# Fitting a nanobody to a blowfly Sen15 domain

A tyrosine sits on one strand of our target, offering a binder both an aromatic ring to lean against and a hydroxyl for hydrogen bonding. The target is a tRNA-splicing endonuclease subunit Sen15 domain-containing protein from blowflies (Calliphoridae), possibly just one domain of it, and the binder is a 113-residue nanobody.

Target: MKFLTVIDDFKKLGCNQQAQCAVACRIYLDLILDKKYSSVDKCYDNSLQLLFFKAENIEKKKFIILPSLIVQELDLDIVNKLKRKELNDGSFLLALCDTSSNILYYRLFED

Starting nanobody: DVQLQASGGGSVQAGGSLRLSCVASQNISRFDIVGWYRQVPGSQRERVALIIGDDTFYAGSVEGRFTISRDNAKNSIYLQMNNLKPEDSAVYYCRAFSRGNYWGQGTQVTVSS

A model of the two together, with the target as the first chain:
Amino acid sequence: MKFLTVIDDFKKLGCNQQAQCAVACRIYLDLILDKKYSSVDKCYDNSLQLLFFKAENIEKKKFIILPSLIVQELDLDIVNKLKRKELNDGSFLLALCDTSSNILYYRLFED
Amino acid sequence: DVQLQASGGGSVQAGGSLRLSCVASQNISRFDIVGWYRQVPGSQRERVALIIGDDTFYAGSVEGRFTISRDNAKNSIYLQMNNLKPEDSAVYYCRAFSRGNYWGQGTQVTVSS
Repeated sequence: MKFLTVIDDFKKLGCNQQAQCAVACRIYLDLILDKKYSSVDKCYDNSLQLLFFKAENIEKKKFIILPSLIVQELDLDIVNKLKRKELNDGSFLLALCDTSSNILYYRLFED
Repeated sequence: DVQLQASGGGSVQAGGSLRLSCVASQNISRFDIVGWYRQVPGSQRERVALIIGDDTFYAGSVEGRFTISRDNAKNSIYLQMNNLKPEDSAVYYCRAFSRGNYWGQGTQVTVSS
């Protein structure tokens, strides 16, 4: 999967922000190539201006995955709004990419 | 409903240290994210330090000088601030996030040259 093809998909979904598209692309490739999710759907919420993923692992468990760059302000109010709009039976994951291209995954809203 | 009370601010000379405390009215182990923010008049609040899971994250301007920690038994979040600089002067706010998004009332830190 080429980086530019994924970026173009995000732009077609309505995302205008290059930084958001770039970090979402890095995390998308990690989910497919390293974490080996069985499906990862690219989503854009126009009212929140937010890229996110709907994913399933090989055990058919569903995830909402929110990509973010750690050096940017994490808007927790928007995270909460997305949870309310997109919550199903699945888990909610925050995926943080640092400046060294390491990606950390955190499960939110559990317990 | 959760209440956060921040304390420990004050006046200190450059190079000095302060320790901020934030006490929650409920068990802080339930929060996904806790942290400290700061604000100078006329600017937006900026992130200083966060704890997410077992990991800590710092603004570049404070890394190596500030240490965030929490003590779940005392329902408290701390910020140890060493080698303070005049640009660290601000109102410091603690924050706790999970289903709700809660802020402390702030504590003033003033660092003089």

Every structure and binding effect here is computed, a model's judgment of the interface rather than a measurement. Numbering runs sequentially along each chain, with no antibody scheme.

That tyrosine is Y106, and the nanobody's CDR2 meets it with I52, D55 and F57. CDR3 lies against a target helix carrying L76, D77, V79 and N80, while D32 in CDR1 touches a target loop at L108 and F109. Each variant is built on the working design, the best so far, and its mutations are kept only if it does better.

## 1. F57Y

F57Y appears to have far lower predicted affinity than the starting design. In CDR2, F57 rests against the target's I70, L104 and Y106. Tyrosine adds only a hydroxyl, yet the model can no longer place the nanobody reliably. A polar tip may be unwelcome among these greasy neighbors.

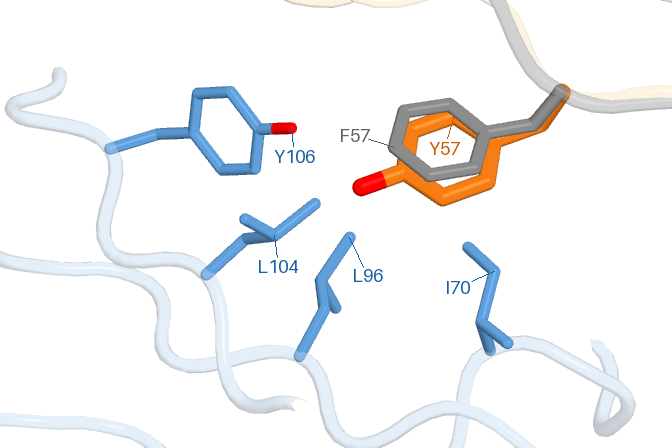
F57Y laid onto the earlier design's pose near target I70, L96, L104 and Y106, with the old side chain gray, the new one orange and target residues blue. Only one of the repeated predictions is pictured each time, with dashes for its possible hydrogen bonds; a bond that most other predictions lack is treated as absent in the text.

## 2. I28T/S98A

The prediction for I28T/S98A is that binding drops sharply. I28 in CDR1 has no lasting contact with the target, and S98 in CDR3 only grazes the target's N80 and F109. With both mutated, the binding position becomes uncertain. Such faint contacts don't explain the drop, and this variant cannot tell us which mutation causes it.

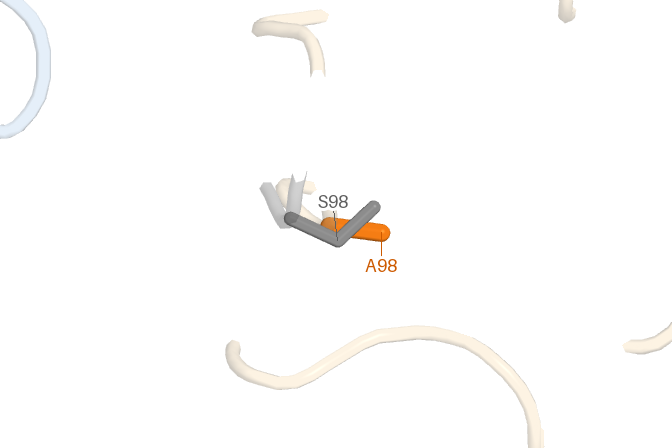
S98A laid onto the earlier design's pose, with no target residue close enough to draw.

## 3. F97L/N101T

Against the starting design, F97L/N101T raises predicted affinity. Both positions are in CDR3. F97 touches the target's L76, V79, N80 and F109, and the smaller leucine keeps V79 and F109. T101 preserves the hydrogen bond that N101 makes to the target's D77 and adds contact with L76 and N80. The nanobody's D32 also settles against the target's F109.

Threonine, with a hydroxyl and a methyl, plausibly suits a spot where an acid sits beside a leucine. The credit belongs to the pair, though, and both mutations enter the working design.

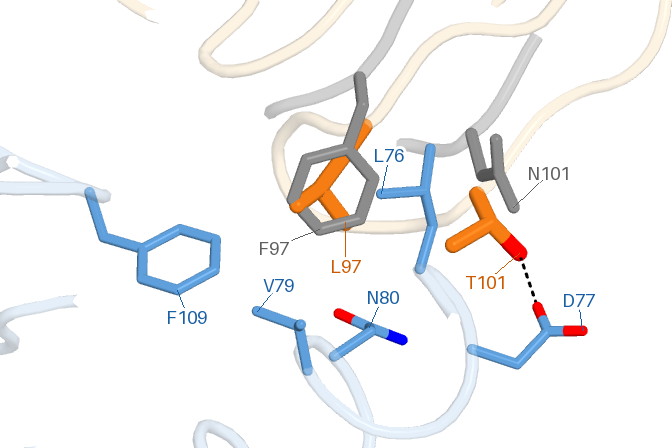
F97L/N101T with target L76, D77, V79, N80 and F109.

## 4. I52A

The modeled complex suggests that I52A greatly loosens binding. I52 in CDR2 lies against the target's Y106, and with alanine there is no dependable binding position. Cutting the side chain back to a methyl probably removes hydrophobic cover that the tyrosine ring needs.

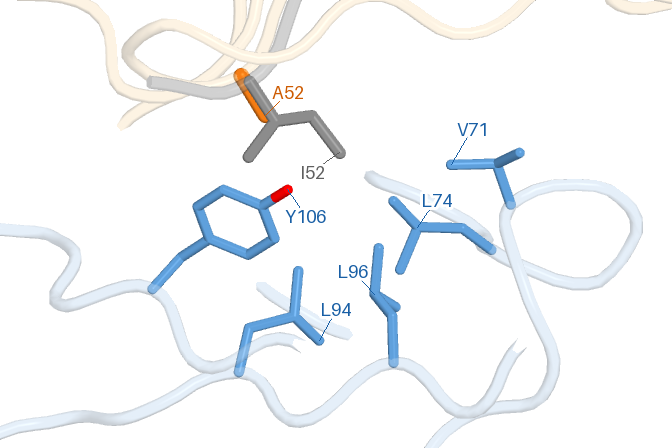
I52A laid onto the earlier design's pose, with target V71, L74, L94, L96 and Y106.

## 5. L50F

L50F is predicted to bind more weakly than the working design. L50 in CDR2 touches the target's L74, whereas phenylalanine finds no consistent partner. The nanobody's L97 picks up the target's L76, but the net result is still a loss. The rigid ring may simply fit this space less well than leucine.

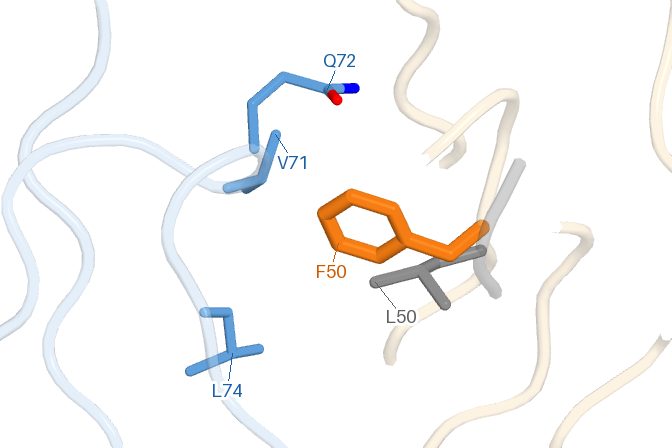
L50F with target V71, Q72 and L74.

## 6. F31L

For F31L, the computed call is stronger binding. Neither side chain at this CDR1 position keeps in touch with the target. The visible change is in CDR3, where L97 gains the target's L76. L50F gains that contact too and still loses, so it is an incomplete explanation, and any effect through loop shape is a guess. F31L joins the working design.

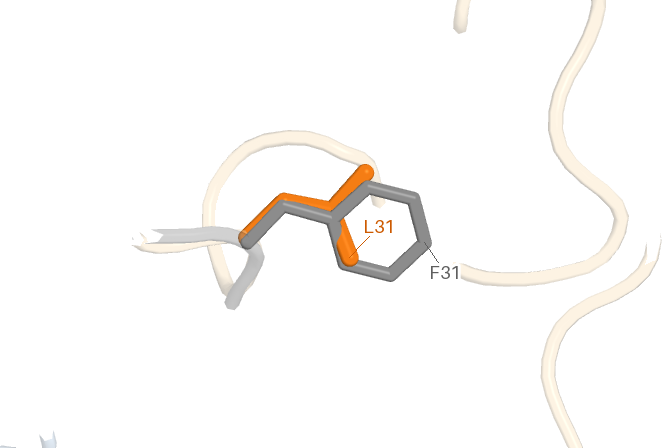
F31L, with no target residue close enough to draw.

## 7. D32N

With the working design as the baseline, D32N sharply lowers predicted affinity. D32 in CDR1 nestles against the target's L108 and F109 and hydrogen bonds to the F109 backbone. Asparagine gives all of this up and bonds to the target's R107 backbone instead.

The rest of the interface shifts too. The nanobody's I33 gains the target's L108 and framework R47 takes up L74, while L50, F57 and L97 lose the target's L74, L104 and N80, respectively. Asparagine is nearly the same shape as aspartate, but it is neutral and swaps an acceptor for a donor, which may pull the loop toward a different backbone partner.

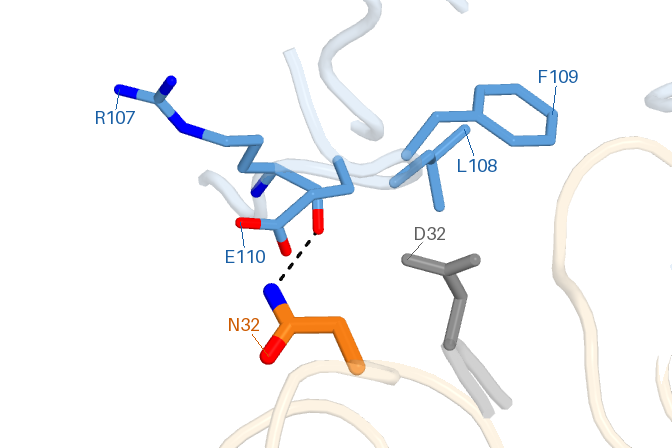
D32N with target R107, L108, F109 and E110.

## 8. R99Y

Modeling suggests that R99Y loosens binding severely. R99 in CDR3 only brushes the target's N80 and K83, yet with tyrosine the model finds no convincing complex. Those light contacts don't account for the result, though arginine's flexibility or charge could matter to the loop.

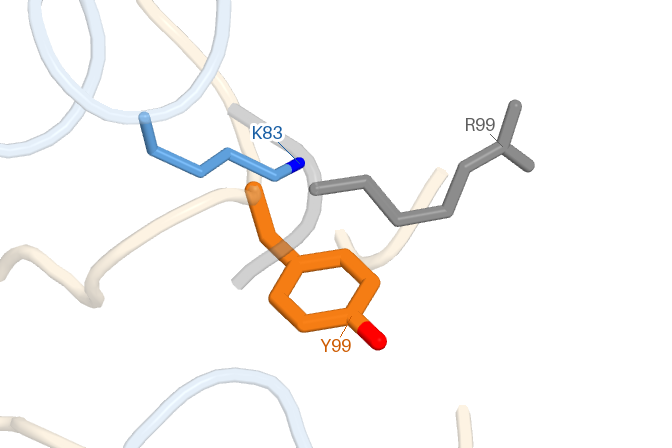
R99Y laid onto the earlier design's pose, with target K83.

## 9. L97F/S98D

The affinity of L97F/S98D looks far lower in the model. In CDR3, L97 now touches the target's L76, V79, N80 and F109, and S98 skims N80, K83 and F109. The double mutant has no well-defined binding position. The starting design accommodates phenylalanine at 97, which casts some suspicion on the new charge at 98, but neither mutation is isolated.

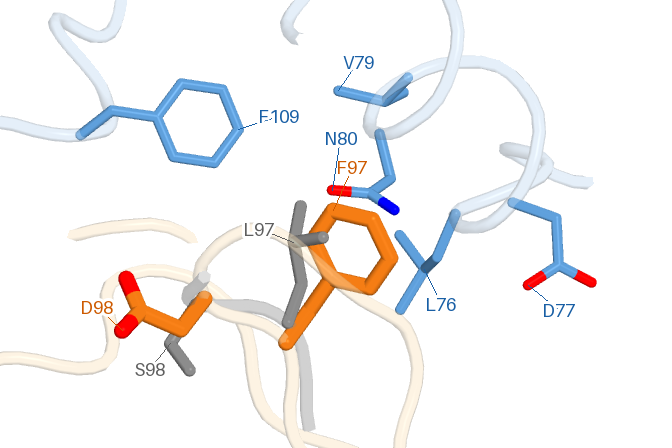
L97F/S98D laid onto the earlier design's pose, with target L76, D77, V79, N80 and F109.

## 10. L50W

The forecast for L50W is much weaker binding. Tryptophan loses leucine's contact with the target's L74 and only glances off I70. Elsewhere, the nanobody's D32 loses the target's F109 as a packing partner, and F57 comes away from the target's L96 and L104. Alongside L50F, this suggests that the bigger the ring at this CDR2 position, the worse the fit.

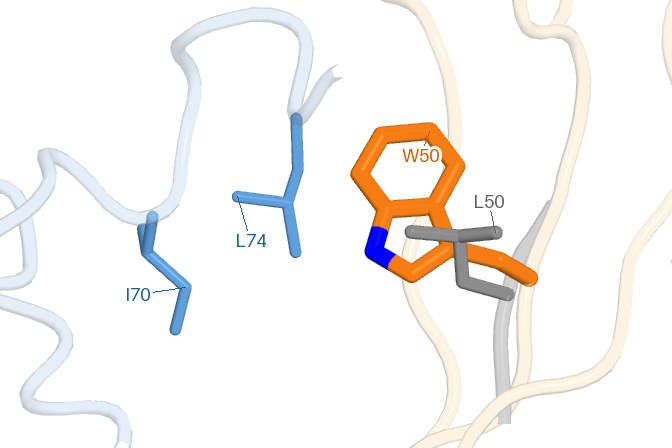
L50W with target I70 and L74.

## 11. L97I

Compared with the working design, L97I lowers predicted affinity steeply. Leucine reaches the target's L76, V79, N80 and F109, while its isomer leaves the complex unresolved. The two are about equally greasy, so shape is the likely issue: isoleucine branches next to the backbone, which could crowd CDR3 or misdirect the side chain.

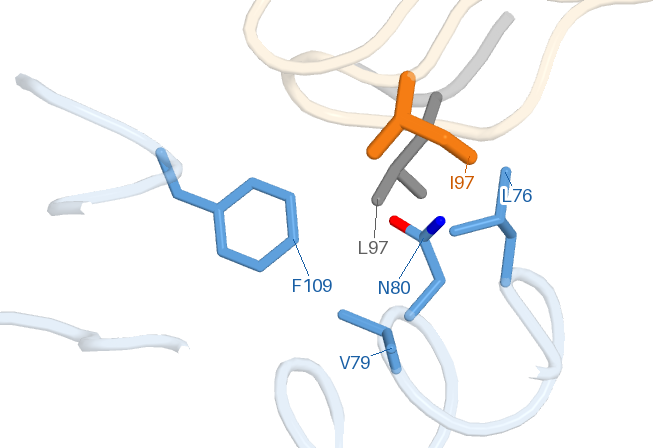
L97I with target L76, V79, N80 and F109.

## 12. R99W/T101Q

The model indicates that R99W/T101Q weakens binding drastically. R99 lightly touches the target's N80 and K83, while T101 sits against L76 and N80 and hydrogen bonds to D77. After both CDR3 changes, no reliable arrangement emerges. Tryptophan repeats the aromatic swap of R99Y, and glutamine may be too long to stand in for threonine, so either could be responsible.

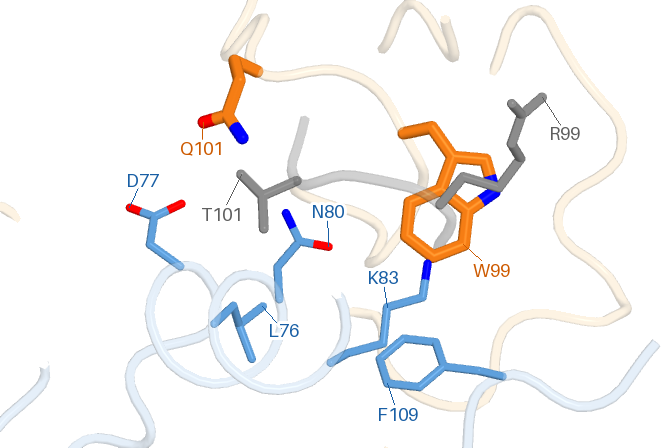
R99W/T101Q laid onto the earlier design's pose, with target L76, D77, N80, K83 and F109.

## 13. L97Y/G100L

L97Y/G100L is expected to have much lower affinity than the working design. It replaces the leucine that meets the target's L76, V79, N80 and F109, along with a glycine that just skims N80, and the model cannot settle on a complex. Both mutations add bulk to CDR3 near the target helix, and losing glycine also restricts the backbone. Their effects can't be separated.

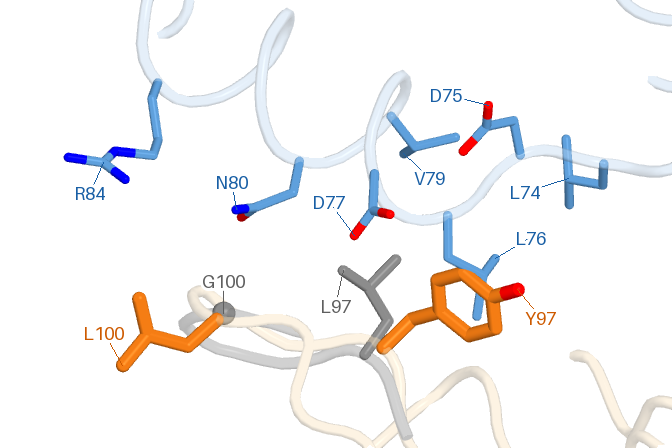
L97Y/G100L laid onto the earlier design's pose, with target L74, D75, L76, D77, V79, N80 and R84.

## 14. I28T

The call for I28T alone is that predicted binding goes up. Threonine, like isoleucine, makes no lasting target contact from this CDR1 position. Farther away, the backbone of the nanobody's R99 gains a hydrogen bond to the target's R84, while L50 lets go of the target's L74 and F57 of L96 and L104. The contacts don't show how a remote mutation brings this about.

I28T is carried into the working design. In hindsight, S98A looks the likelier culprit in variant 2, although the surrounding sequence has changed since then.

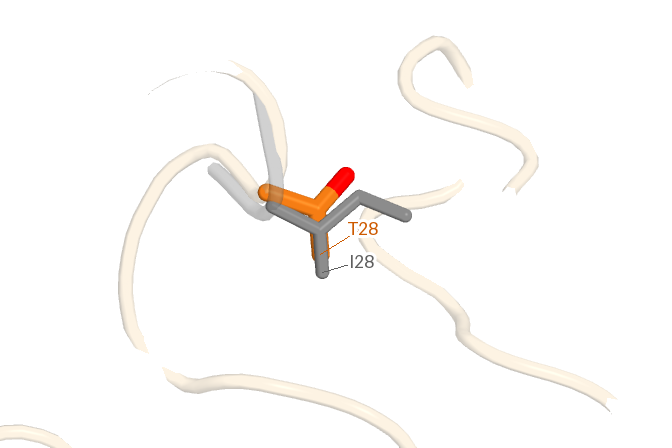
I28T, with no target residue close enough to draw.

## 15. F57W/R99N

Relative to the updated working design, F57W/R99N greatly reduces computed affinity. F57 in CDR2 now leans on the target's I70, and R99 in CDR3 uses its backbone to hydrogen bond with the target's K83 and R84. The variant cannot be placed with any certainty. Asparagine could in principle make the same backbone bonds, so the trouble may lie in loop shape, in the larger ring at 57, or in both.

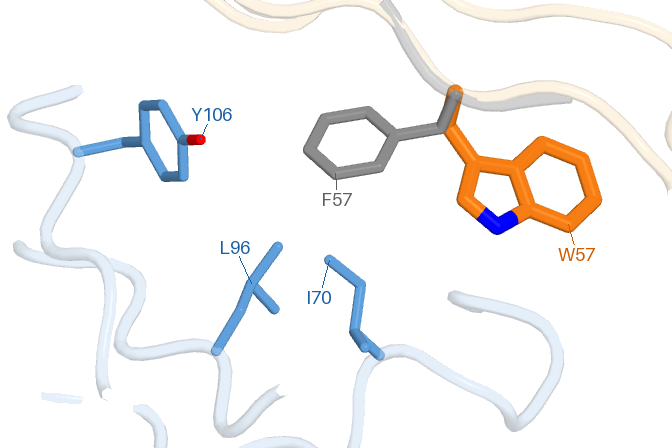
F57W laid onto the earlier design's pose, with target I70, L96 and Y106.

## 16. T101H

In the modeled complex, T101H loosens binding a great deal. Histidine keeps threonine's contact with the target's N80 but loses both L76 and the hydrogen bond to D77. The nanobody's L97 also slips off L76, and R99 loses its bond to the target's R84. New hydrogen bonds from R47 and R99 to the target backbone, at V71 and F109 respectively, don't compensate. The ring is probably too bulky to sit where threonine does.

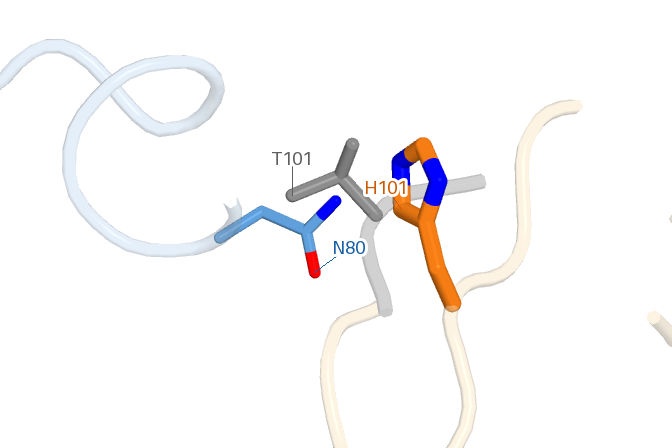
T101H with target N80, the old binder laid onto the new pose.

## 17. F57Y

Tried on the current working design, F57Y is predicted to bind less tightly. This time the complex is well enough defined to inspect. Tyrosine trades phenylalanine's contact with the target's I70 for V71 and hydrogen bonds to Y106. The nanobody's R47 gains a bond to the target's V71 backbone, while R99 loses its bond to K83. The hydroxyl finds a partner, but apparently at the price of a better-seated ring, so F57 stays.

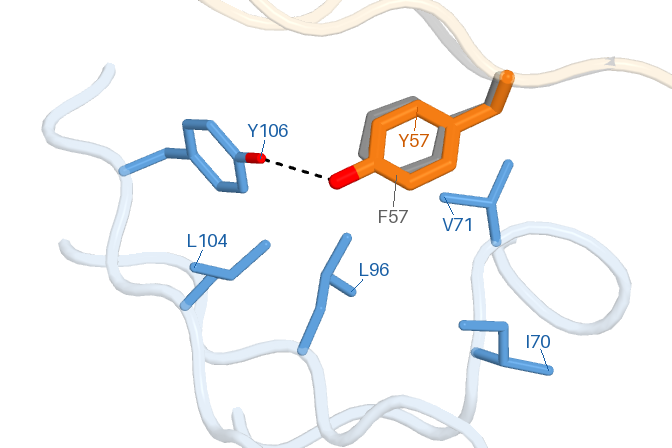
F57Y with target I70, V71, L96, L104 and Y106.

## The resulting design

The best design is variant 14, which carries I28T/F31L/F97L/N101T. It is predicted to bind far better than the starting nanobody, and its modeled interface is well defined.

Final nanobody: DVQLQASGGGSVQAGGSLRLSCVASQNTSRLDIVGWYRQVPGSQRERVALIIGDDTFYAGSVEGRFTISRDNAKNSIYLQMNNLKPEDSAVYYCRALSRGTYWGQGTQVTVSS

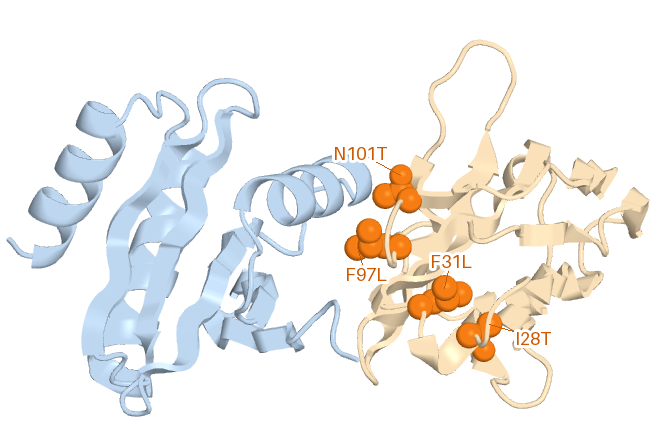
The whole final complex, with the target pale blue, the binder pale orange and the side chains that differ from the start as orange spheres.

## What this target wants

Along the target helix, the predictions favor compact side chains in CDR3. The nanobody's L97 covers the target's L76, V79, N80 and F109, and T101 pairs nonpolar contact with a hydrogen bond to D77. The nanobody's I33 and R95 also meet L76, and R95 forms a salt bridge with D77, though neither is varied here. Arginine is the preferred residue at 99, even though its bonds to the target's K83 and R84 come from the backbone.

Around the target's Y106, the predictions favor a substantial hydrophobic side chain at 52 and phenylalanine at 57, resting on the target's I70. The untested D55 supplies a hydrogen bond to the tyrosine. At the target's L108 and F109, they favor aspartate at 32. Away from the interface, the smaller T28 and L31 both help, for reasons the contacts leave open.

The changes to avoid are aromatic rings at 50, alanine at 52, tyrosine at 57 or 99, histidine at 101, and even the near matches D32N and L97I. Every variant that alters 98 or 100 is also predicted to bind far worse, though always with a second mutation present.